# Reading a minibinder interface on the acetyltransferase RimI

The target is ribosomal protein S18-alanine N-acetyltransferase (RimI) from Gammaproteobacteria, and the binder is a helical miniprotein of 92 residues. Nothing here has been made or tested, so every structure and effect on binding is a prediction.

Target sequence: MSQPNDGVEPQLRAARAADLPILQVLEALFPGDRLSPRQLRHHLGNPHAVMRVIETDYTLAGYSLLLTRSGSHAGRLYSIAVAPAFRGQGLGKRLLDDVAAQARARGCRELRLEVREDNETAIRLYRNYGFSLLERRPSYYQDGTDALRFRLDIASG

Starting binder: MFGFEKKKLSKEDLREFVKMLKETIKEFEKIDELSEEDRRQYIFSAANILAAISPELHERYRELMKEDPKKGKEAIEILREAIEIIEKLIEE

In silico complex, binder last:
């Protein structure tokens, strides 16, 4: 059995500029919260943005976008997505593990994120992972939906 | 972001997918002329479109690419089938 075609195990890596068309396809599946092609291109070239992809079966199964800031030990998980065809395989947790590792490597002591209050599946993922609710941000999203702000301590991890 | 319900793709999204698949077909006709990076980009973008549109076509495509990622010419028929599916969705 040949070795190269056994890449069916999900693999994490840094996103590259060549991933832009693939990320656009993935983003099309999340219309209300998607990053535009212009935003994706910006983050791919931004040294303060850490964009990672998880791929399997010659397909991008998901991605994450971590933003860091000079003078801050808080990383912001700006976006995380798993393609619907790959849900139920634990890839959300794998992406979160990777985000935490990338943030630690850059000196972050905590992660923060905002999530729509009506996104119960994502909220469950974050709470099960160990994020704690910080506050509710009223009318944070364009449609008037509140955001929940979460925090995770990663200093000891 | 995580756990979103699968939305119905807009007609504009579907037209973009058709454009991308047609470009991929053109590039697969001359797959030996592609750099490894370009070949991977086309293989993956097509795979992601197939995964979104048809699990059956995605499975056939990924099995072919796992066997040999240079079999782009053999994959062209799968991509044409996907275009037909998408064009019907646009007409709905």
């Amino acid at each position: 059995m040949s070795q190269p075609n056994d890449g069916v195990e999900p693999q994490l890596r840094a996103a590259r500029a060549a991933d832009l068309p693939i990320l656009q396809v993935l983003e099309a599946l999340f219309p209300g919260d998607r990053l535009s092609p212009r935003q994706l291109r910006h983050h791919l070239g931004n040294p303060h943005a850490v964009m990672r992809v998880i791929e399997t079966d010659y397909t991008l199964a998901g991605y994450s976008l971590l933003l860091t800031r000079s003078g801050s030990h808080a990383g912001r998980l700006y976006s995380i997505a798993v393609a619907p065809a790959f849900r139920g395989q634990g890839l959300g947790k794998r992406l979160l593990d990777d985000v935490a590792a990338q943030a630690r490597a850059r000196g972050c002591r905590e992660l923060r994120l905002e999530v729509r209050e009506d996104n119960e599946t994502a909220i469950r993922l974050y709470r099960n992972y160990g994020f704690s609710l910080l506050e509710r941000r009223p009318s944070y999203y364009q449609d008037g939906t509140d955001a929940l702000r979460f925090r995770l301590d990663i200093a000891s991890g | 972001m995580f756990g979103f319900e699968k939305k119905k793709l807009s007609k504009e999204d579907l037209r973009e997918f058709v454009k991308m698949l047609k470009e991929t077909i053109k590039e697969f006709e001359k797959i030996d002329e592609l750099s490894e990076e370009d070949r991977r980009q086309y293989i993956f973008s097509a795979a992601n479109i197939l995964a979104a549109i048809s699990p059956e076509l995605h499975e056939r495509y990924r099995e072919l690419m796992k066997e040999d990622p240079k079999k782009g010419k053999e994959a062209i028929e799968i991509l044409r089938e996907a275009i037909e599916i998408i064009e019907k969705l646009i007409e709905e």

The starting design lays helix 2 across the target, with binder F44 and N48 against target I22 and T59. From helix 1, binder F17 and M20 cover target V25, while helix 3 runs past target D57 and Y58. The binder's N-terminal loop reaches toward target P31 and R87.

Each round makes one substitution in the template, the best design so far.

## Round 1: E59K

E59K scores level with the template. Neither side chain at this helix 3 position keeps contact with the target, which may explain why reversing the charge matters so little. The template keeps E59.

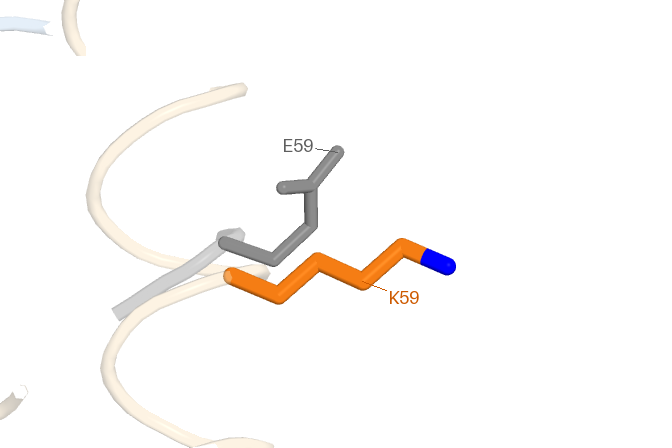
E59K has no target residue close enough to draw; in the close-ups, old side chains are gray, new ones orange and target residues blue. Dashes in these pictures mark polar contacts in a single prediction; the text follows the consensus of the predictions, so the two can differ.

## Round 2: P55S

With P55S, also in helix 3, predicted stability is essentially unchanged. Neither proline nor serine holds onto the target. Elsewhere, backbone hydrogen bonds from binder F4 to target R87 and binder M65 to target Y58 disappear without evident cost. Proline stays.

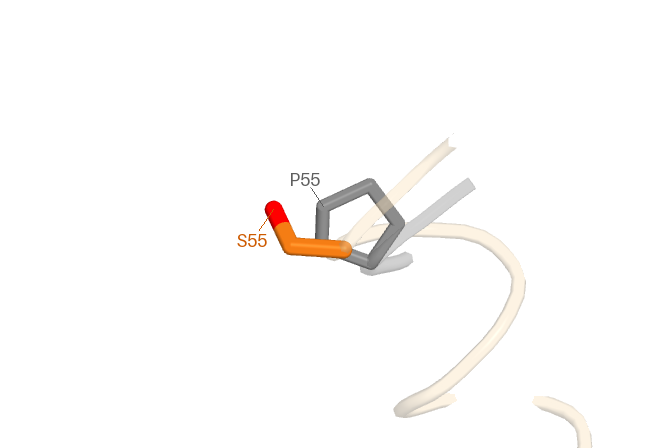
P55S, with no target residue near enough to show.

## Round 3: N48Q

N48Q is predicted to destabilize the complex. In helix 2, asparagine fits against target I22, V25, T59 and L60 and hydrogen-bonds to the L60 backbone. Glutamine preserves that bond but loses T59, as does neighboring binder A47.

The extra methylene probably fits this snug site poorly, and a new contact between binder F2 and target I80 does not make up the difference. N48 is retained.

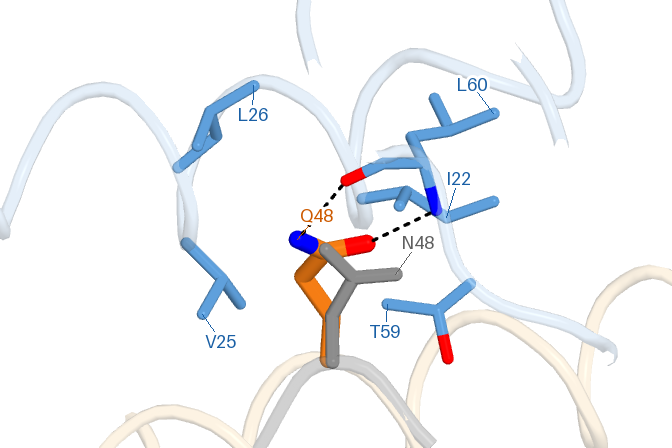
N48Q among target I22, V25, L26, T59 and L60.

## Round 4: M1E

M1E makes no appreciable difference to the ranking. At the start of the binder's loop, methionine only grazes target I80, V115, N119 and Y126, and glutamate just as lightly brushes S79, E114, N119 and Y141. Neither seems anchored, and M1 remains.

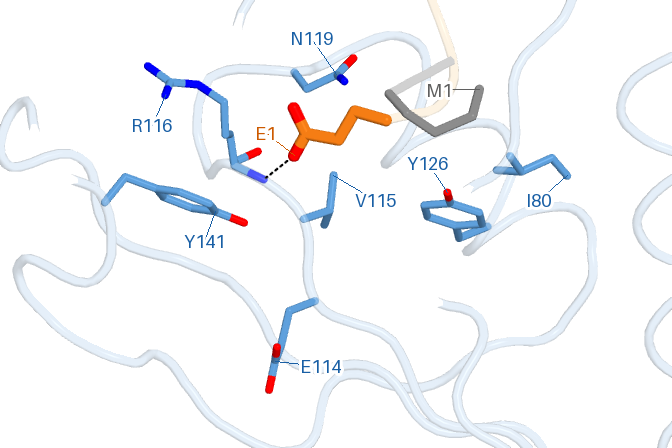
M1E near target I80, E114, V115, R116, N119, Y126 and Y141.

## Round 5: K22R

The K22R variant ties with the template. This helix 1 position stays positively charged and has no lasting target contact with either residue. The substitution is not kept.

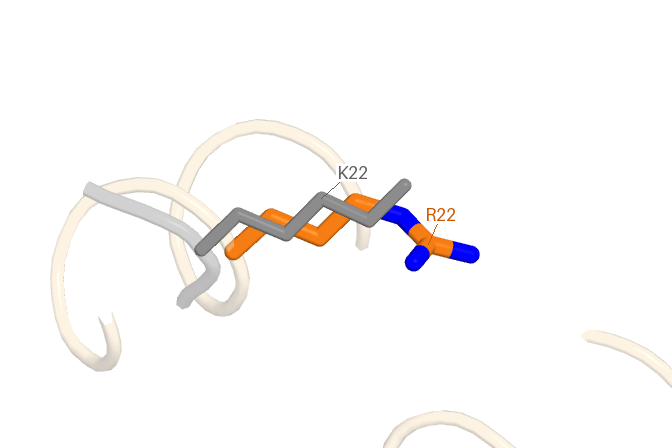
K22R, with no target residue within drawing range.

## Round 6: R40Y

R40Y is predicted to stabilize the complex. The helix 2 arginine forms a salt bridge with target E55, but also sits near the like charges of target R13 and R16. Tyrosine gives up the bridge, hydrogen-bonds to target R13 and D19, and packs against R16, A18, D19 and I22.

A neutral ring with a hydroxyl seems well suited to this mixed patch: it removes the repulsion, covers nonpolar surface and still serves polar partners. The Y40 design becomes the template.

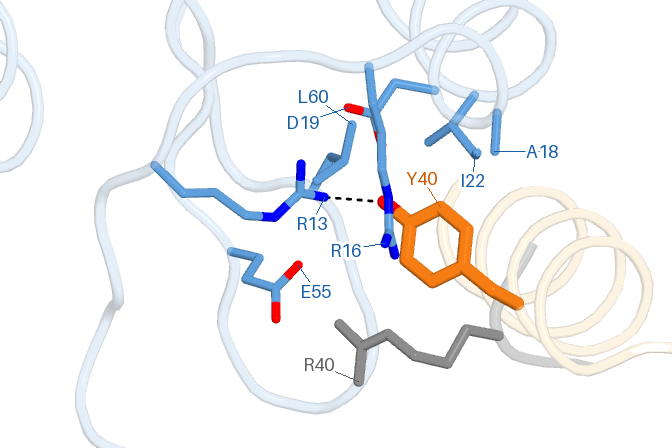
R40Y beside target R13, R16, A18, D19, I22, E55 and L60.

## Round 7: F44I

F44I scores below the new template. From helix 2, phenylalanine spans target I22, E55, Y58, T59 and L60. Isoleucine still meets I22, T59 and L60 but no longer reaches E55 or Y58.

Binder Y40 picks up those partners, while binder L9, F17 and E37 lose packing elsewhere. A shorter, branched side chain apparently cannot replace the broad ring, so F44 stays.

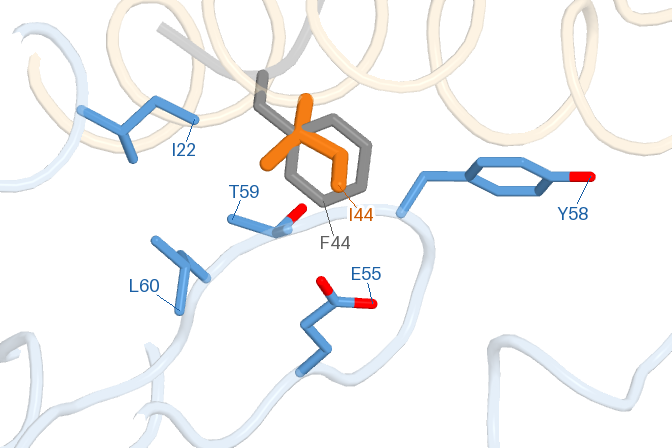
F44I against target I22, E55, Y58, T59 and L60.

## Round 8: Y40I

The prediction for Y40I is a less stable complex. Tyrosine's hydrogen bonds to target R13 and D19 vanish along with its packing, and isoleucine finds no steady partner. Nearby, binder E37 lets go of target A18 and binder Q41 of target P21.

Isoleucine also avoids arginine's repulsion, so neutrality alone does not seem to account for tyrosine's advantage. Its reach and hydroxyl probably matter too. Y40 is kept.

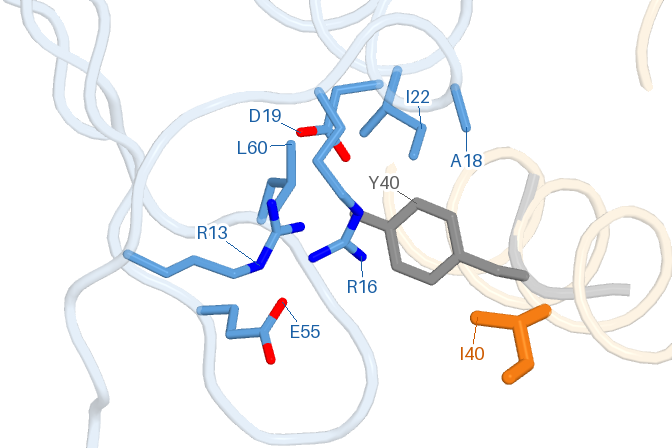
Y40I beside target R13, R16, A18, D19, I22, E55 and L60.

## Round 9: N48E

N48E scores below the template. Like glutamine, glutamate retains target I22, V25 and the hydrogen bond to the L60 backbone, while both it and binder A47 lose target T59. Binder Q41 gains a hydrogen bond to the backbone of target A18, evidently not enough to compensate.

A charge among nonpolar residues may be costly, but neutral glutamine also falls short, so extra length is the likelier shared cause. Asparagine stays.

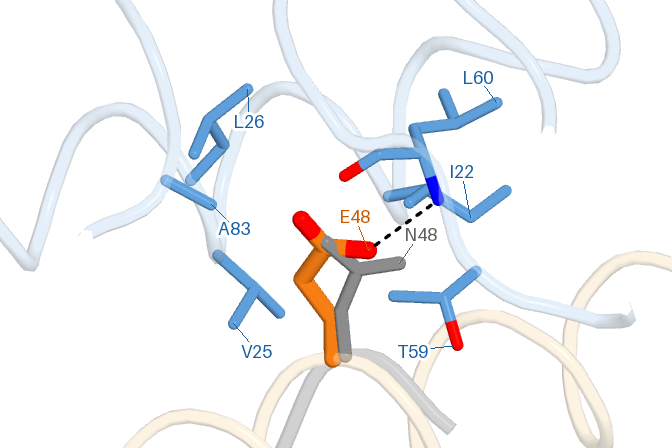
N48E among target I22, V25, L26, T59, L60 and A83.

## Round 10: P55S

Tried on the Y40 template, P55S again has a neutral result. Neither residue engages the target. Binder K66 gains packing against target D57 without a clear benefit, and P55 remains.

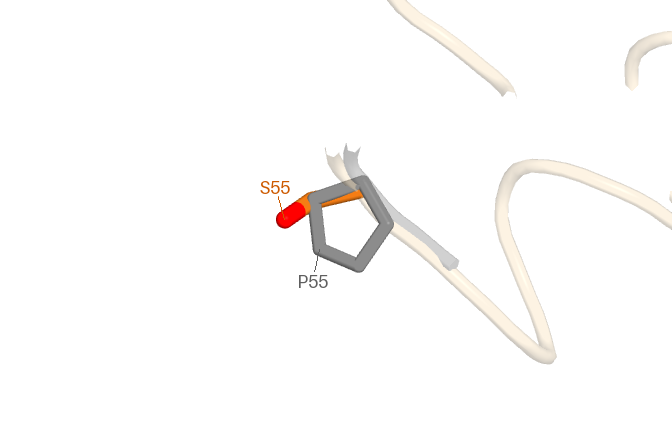
P55S, again with no target residue close enough to draw.

## Round 11: K66R

K66R scores above the template. Lysine in helix 3 packs against target Y58; arginine keeps that contact and adds a salt bridge to target D57. Elsewhere, binder H58 gains target F86, while binder I43 loses target Y58 and binder F44 loses target L60.

The charge is the same, so the benefit plausibly comes from geometry: the longer side chain, with its flat guanidinium group, can reach the carboxylate while lying against the ring. R66 joins Y40 in the template.

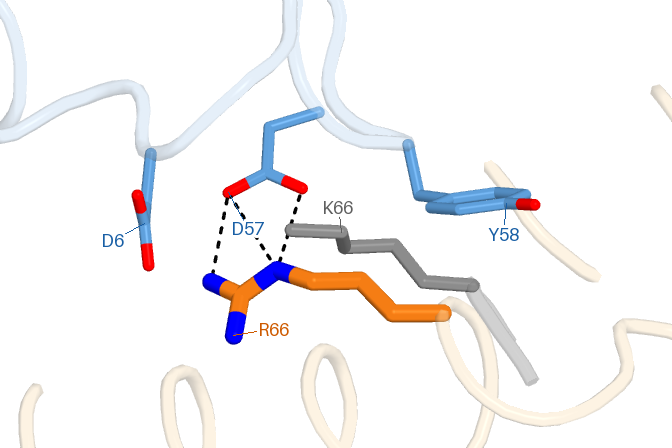
K66R with target D6, D57 and Y58.

## Round 12: E5K

E5K leaves predicted stability about where it was. In the N-terminal loop, glutamate forms a salt bridge with target R116 but lies near negatively charged target D118. Lysine has no steady contact. Losing an attraction and a repulsion together may roughly cancel, and E5 is retained.

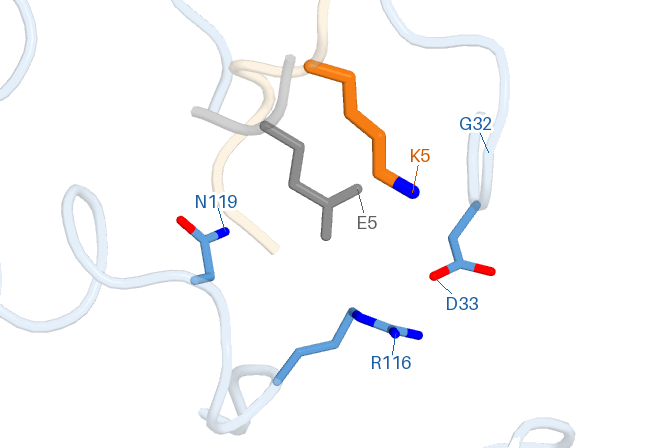
E5K near target G32, D33, R116 and N119.

## Round 13: D13E

The template and D13E score about equally. Aspartate in helix 1 packs on target A28 and forms a salt bridge with target R34, whereas glutamate only skims A28.

Meanwhile, binder F4 gains contacts with target V82 and R87, and binder S45 loses target P21 and I22. These shifts may balance, or the bridge may contribute little. D13 stays.

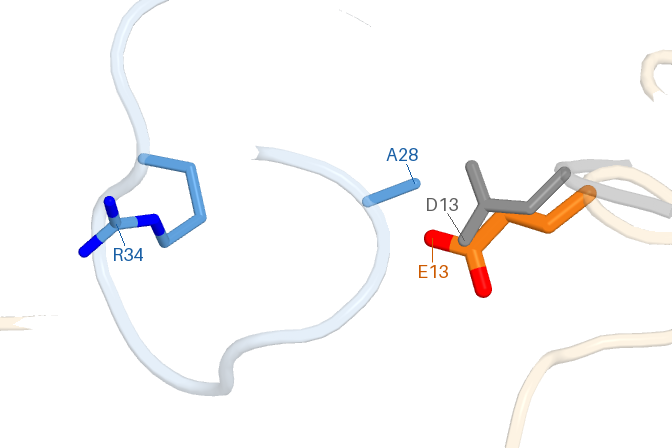
D13E next to target A28 and R34.

## Round 14: F4H

F4H neither raises nor lowers the ranking appreciably. Phenylalanine packs on target T121, while the more polar histidine makes only glancing contact with target R87 and N119. This loop residue changes partners between models, suggesting it is no firm anchor. F4 is kept.

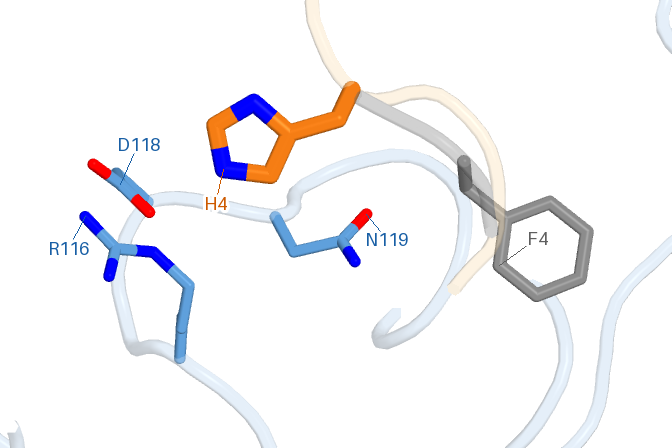
F4H near target R116, D118 and N119, with the old binder laid onto the new pose.

## Round 15: E16R

E16R scores on a par with the template. The helix 1 glutamate hardly meets target Q24, and arginine brings a like charge near target R34. Binder S45 also loses target P21 and I22. The contacts do not explain why these changes carry no clear penalty. E16 remains.

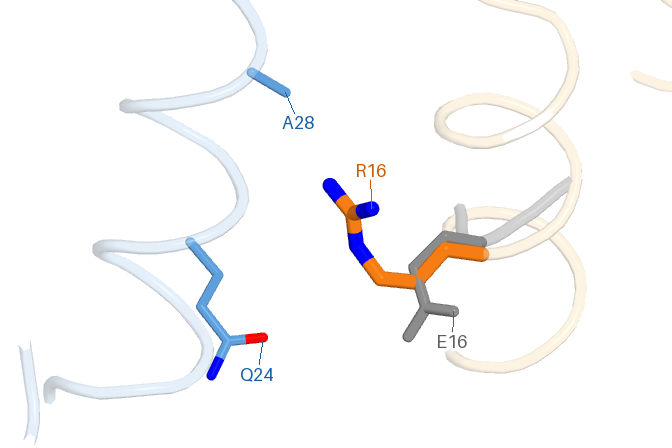
E16R beside target Q24 and A28.

## Round 16: G3Y

For G3Y, the predicted complex is about as stable as before. Glycine makes a backbone hydrogen bond to target R87; tyrosine loses it and merely brushes target F30. The loop seems to tolerate the bulk without putting it to use, and glycine stays.

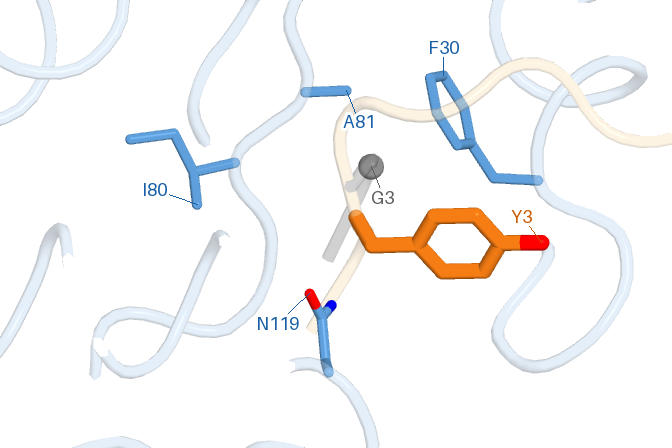
G3Y near target F30, I80, A81 and N119.

## Round 17: E37L

E37L comes out even with the template. Both side chains pack on target A18 from helix 2, and binder F4 gains target V82. Glutamate's nonpolar stem may already supply what the small alanine can use, so E37 is retained.

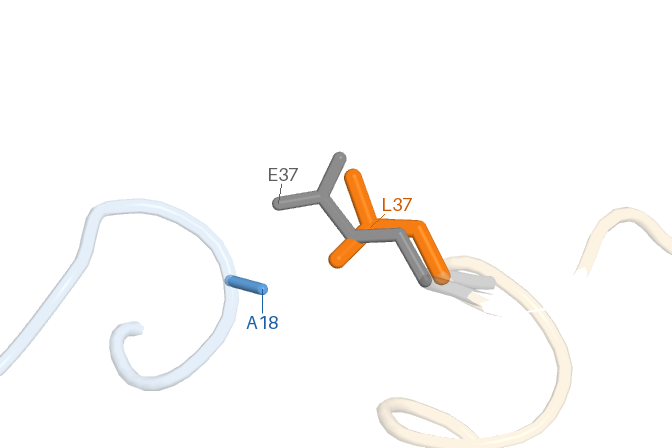
E37L against target A18.

## Round 18: P69F

P69F produces no meaningful change in the ranking. Proline, in the loop after helix 3, packs on target Y58, while phenylalanine makes no lasting contact. Other binder residues also cover Y58, perhaps making this one dispensable. The template keeps P69.

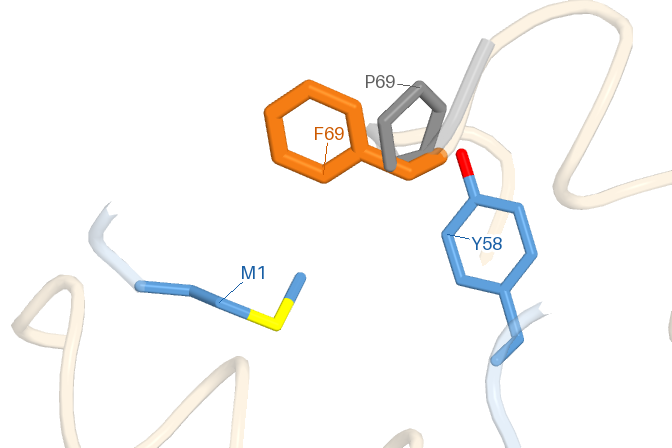
P69F near target M1 and Y58.

## The final design

The best design is the round 11 template, carrying R40Y and K66R. It scores far above the starting design, and its interface is predicted with confidence.

Final binder: MFGFEKKKLSKEDLREFVKMLKETIKEFEKIDELSEEDRYQYIFSAANILAAISPELHERYRELMREDPKKGKEAIEILREAIEIIEKLIEE

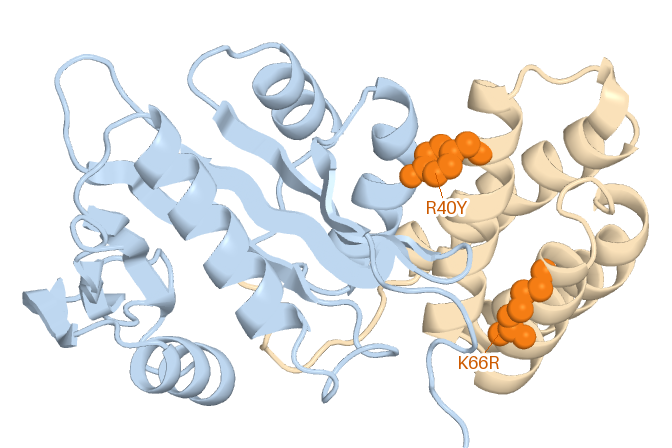
The whole final complex, with the target pale blue, the binder pale orange and the side chains that differ from the start as orange spheres.

## What this target wants from a binder

The predictions favor an interface centered on helix 2. Binder position 40 does best with tyrosine, which packs and hydrogen-bonds in the patch around target R13, R16 and D19. Position 44 favors a broad aromatic ring spanning target I22 to Y58, and position 48 a short amide that reaches the target L60 backbone. On helix 3, arginine at 66 is preferred to lysine beside target D57 and Y58.

Binder F17, M20 and I49 cover target V25, and binder R62 pairs with target D57, though no round probes their importance.

The predictions argue against arginine or isoleucine at 40, isoleucine at 44, and the longer glutamine or glutamate at 48. The substitutions tried in the N-terminal loop, in helix 1 and at positions 37, 55, 59 and 69 make little predicted difference.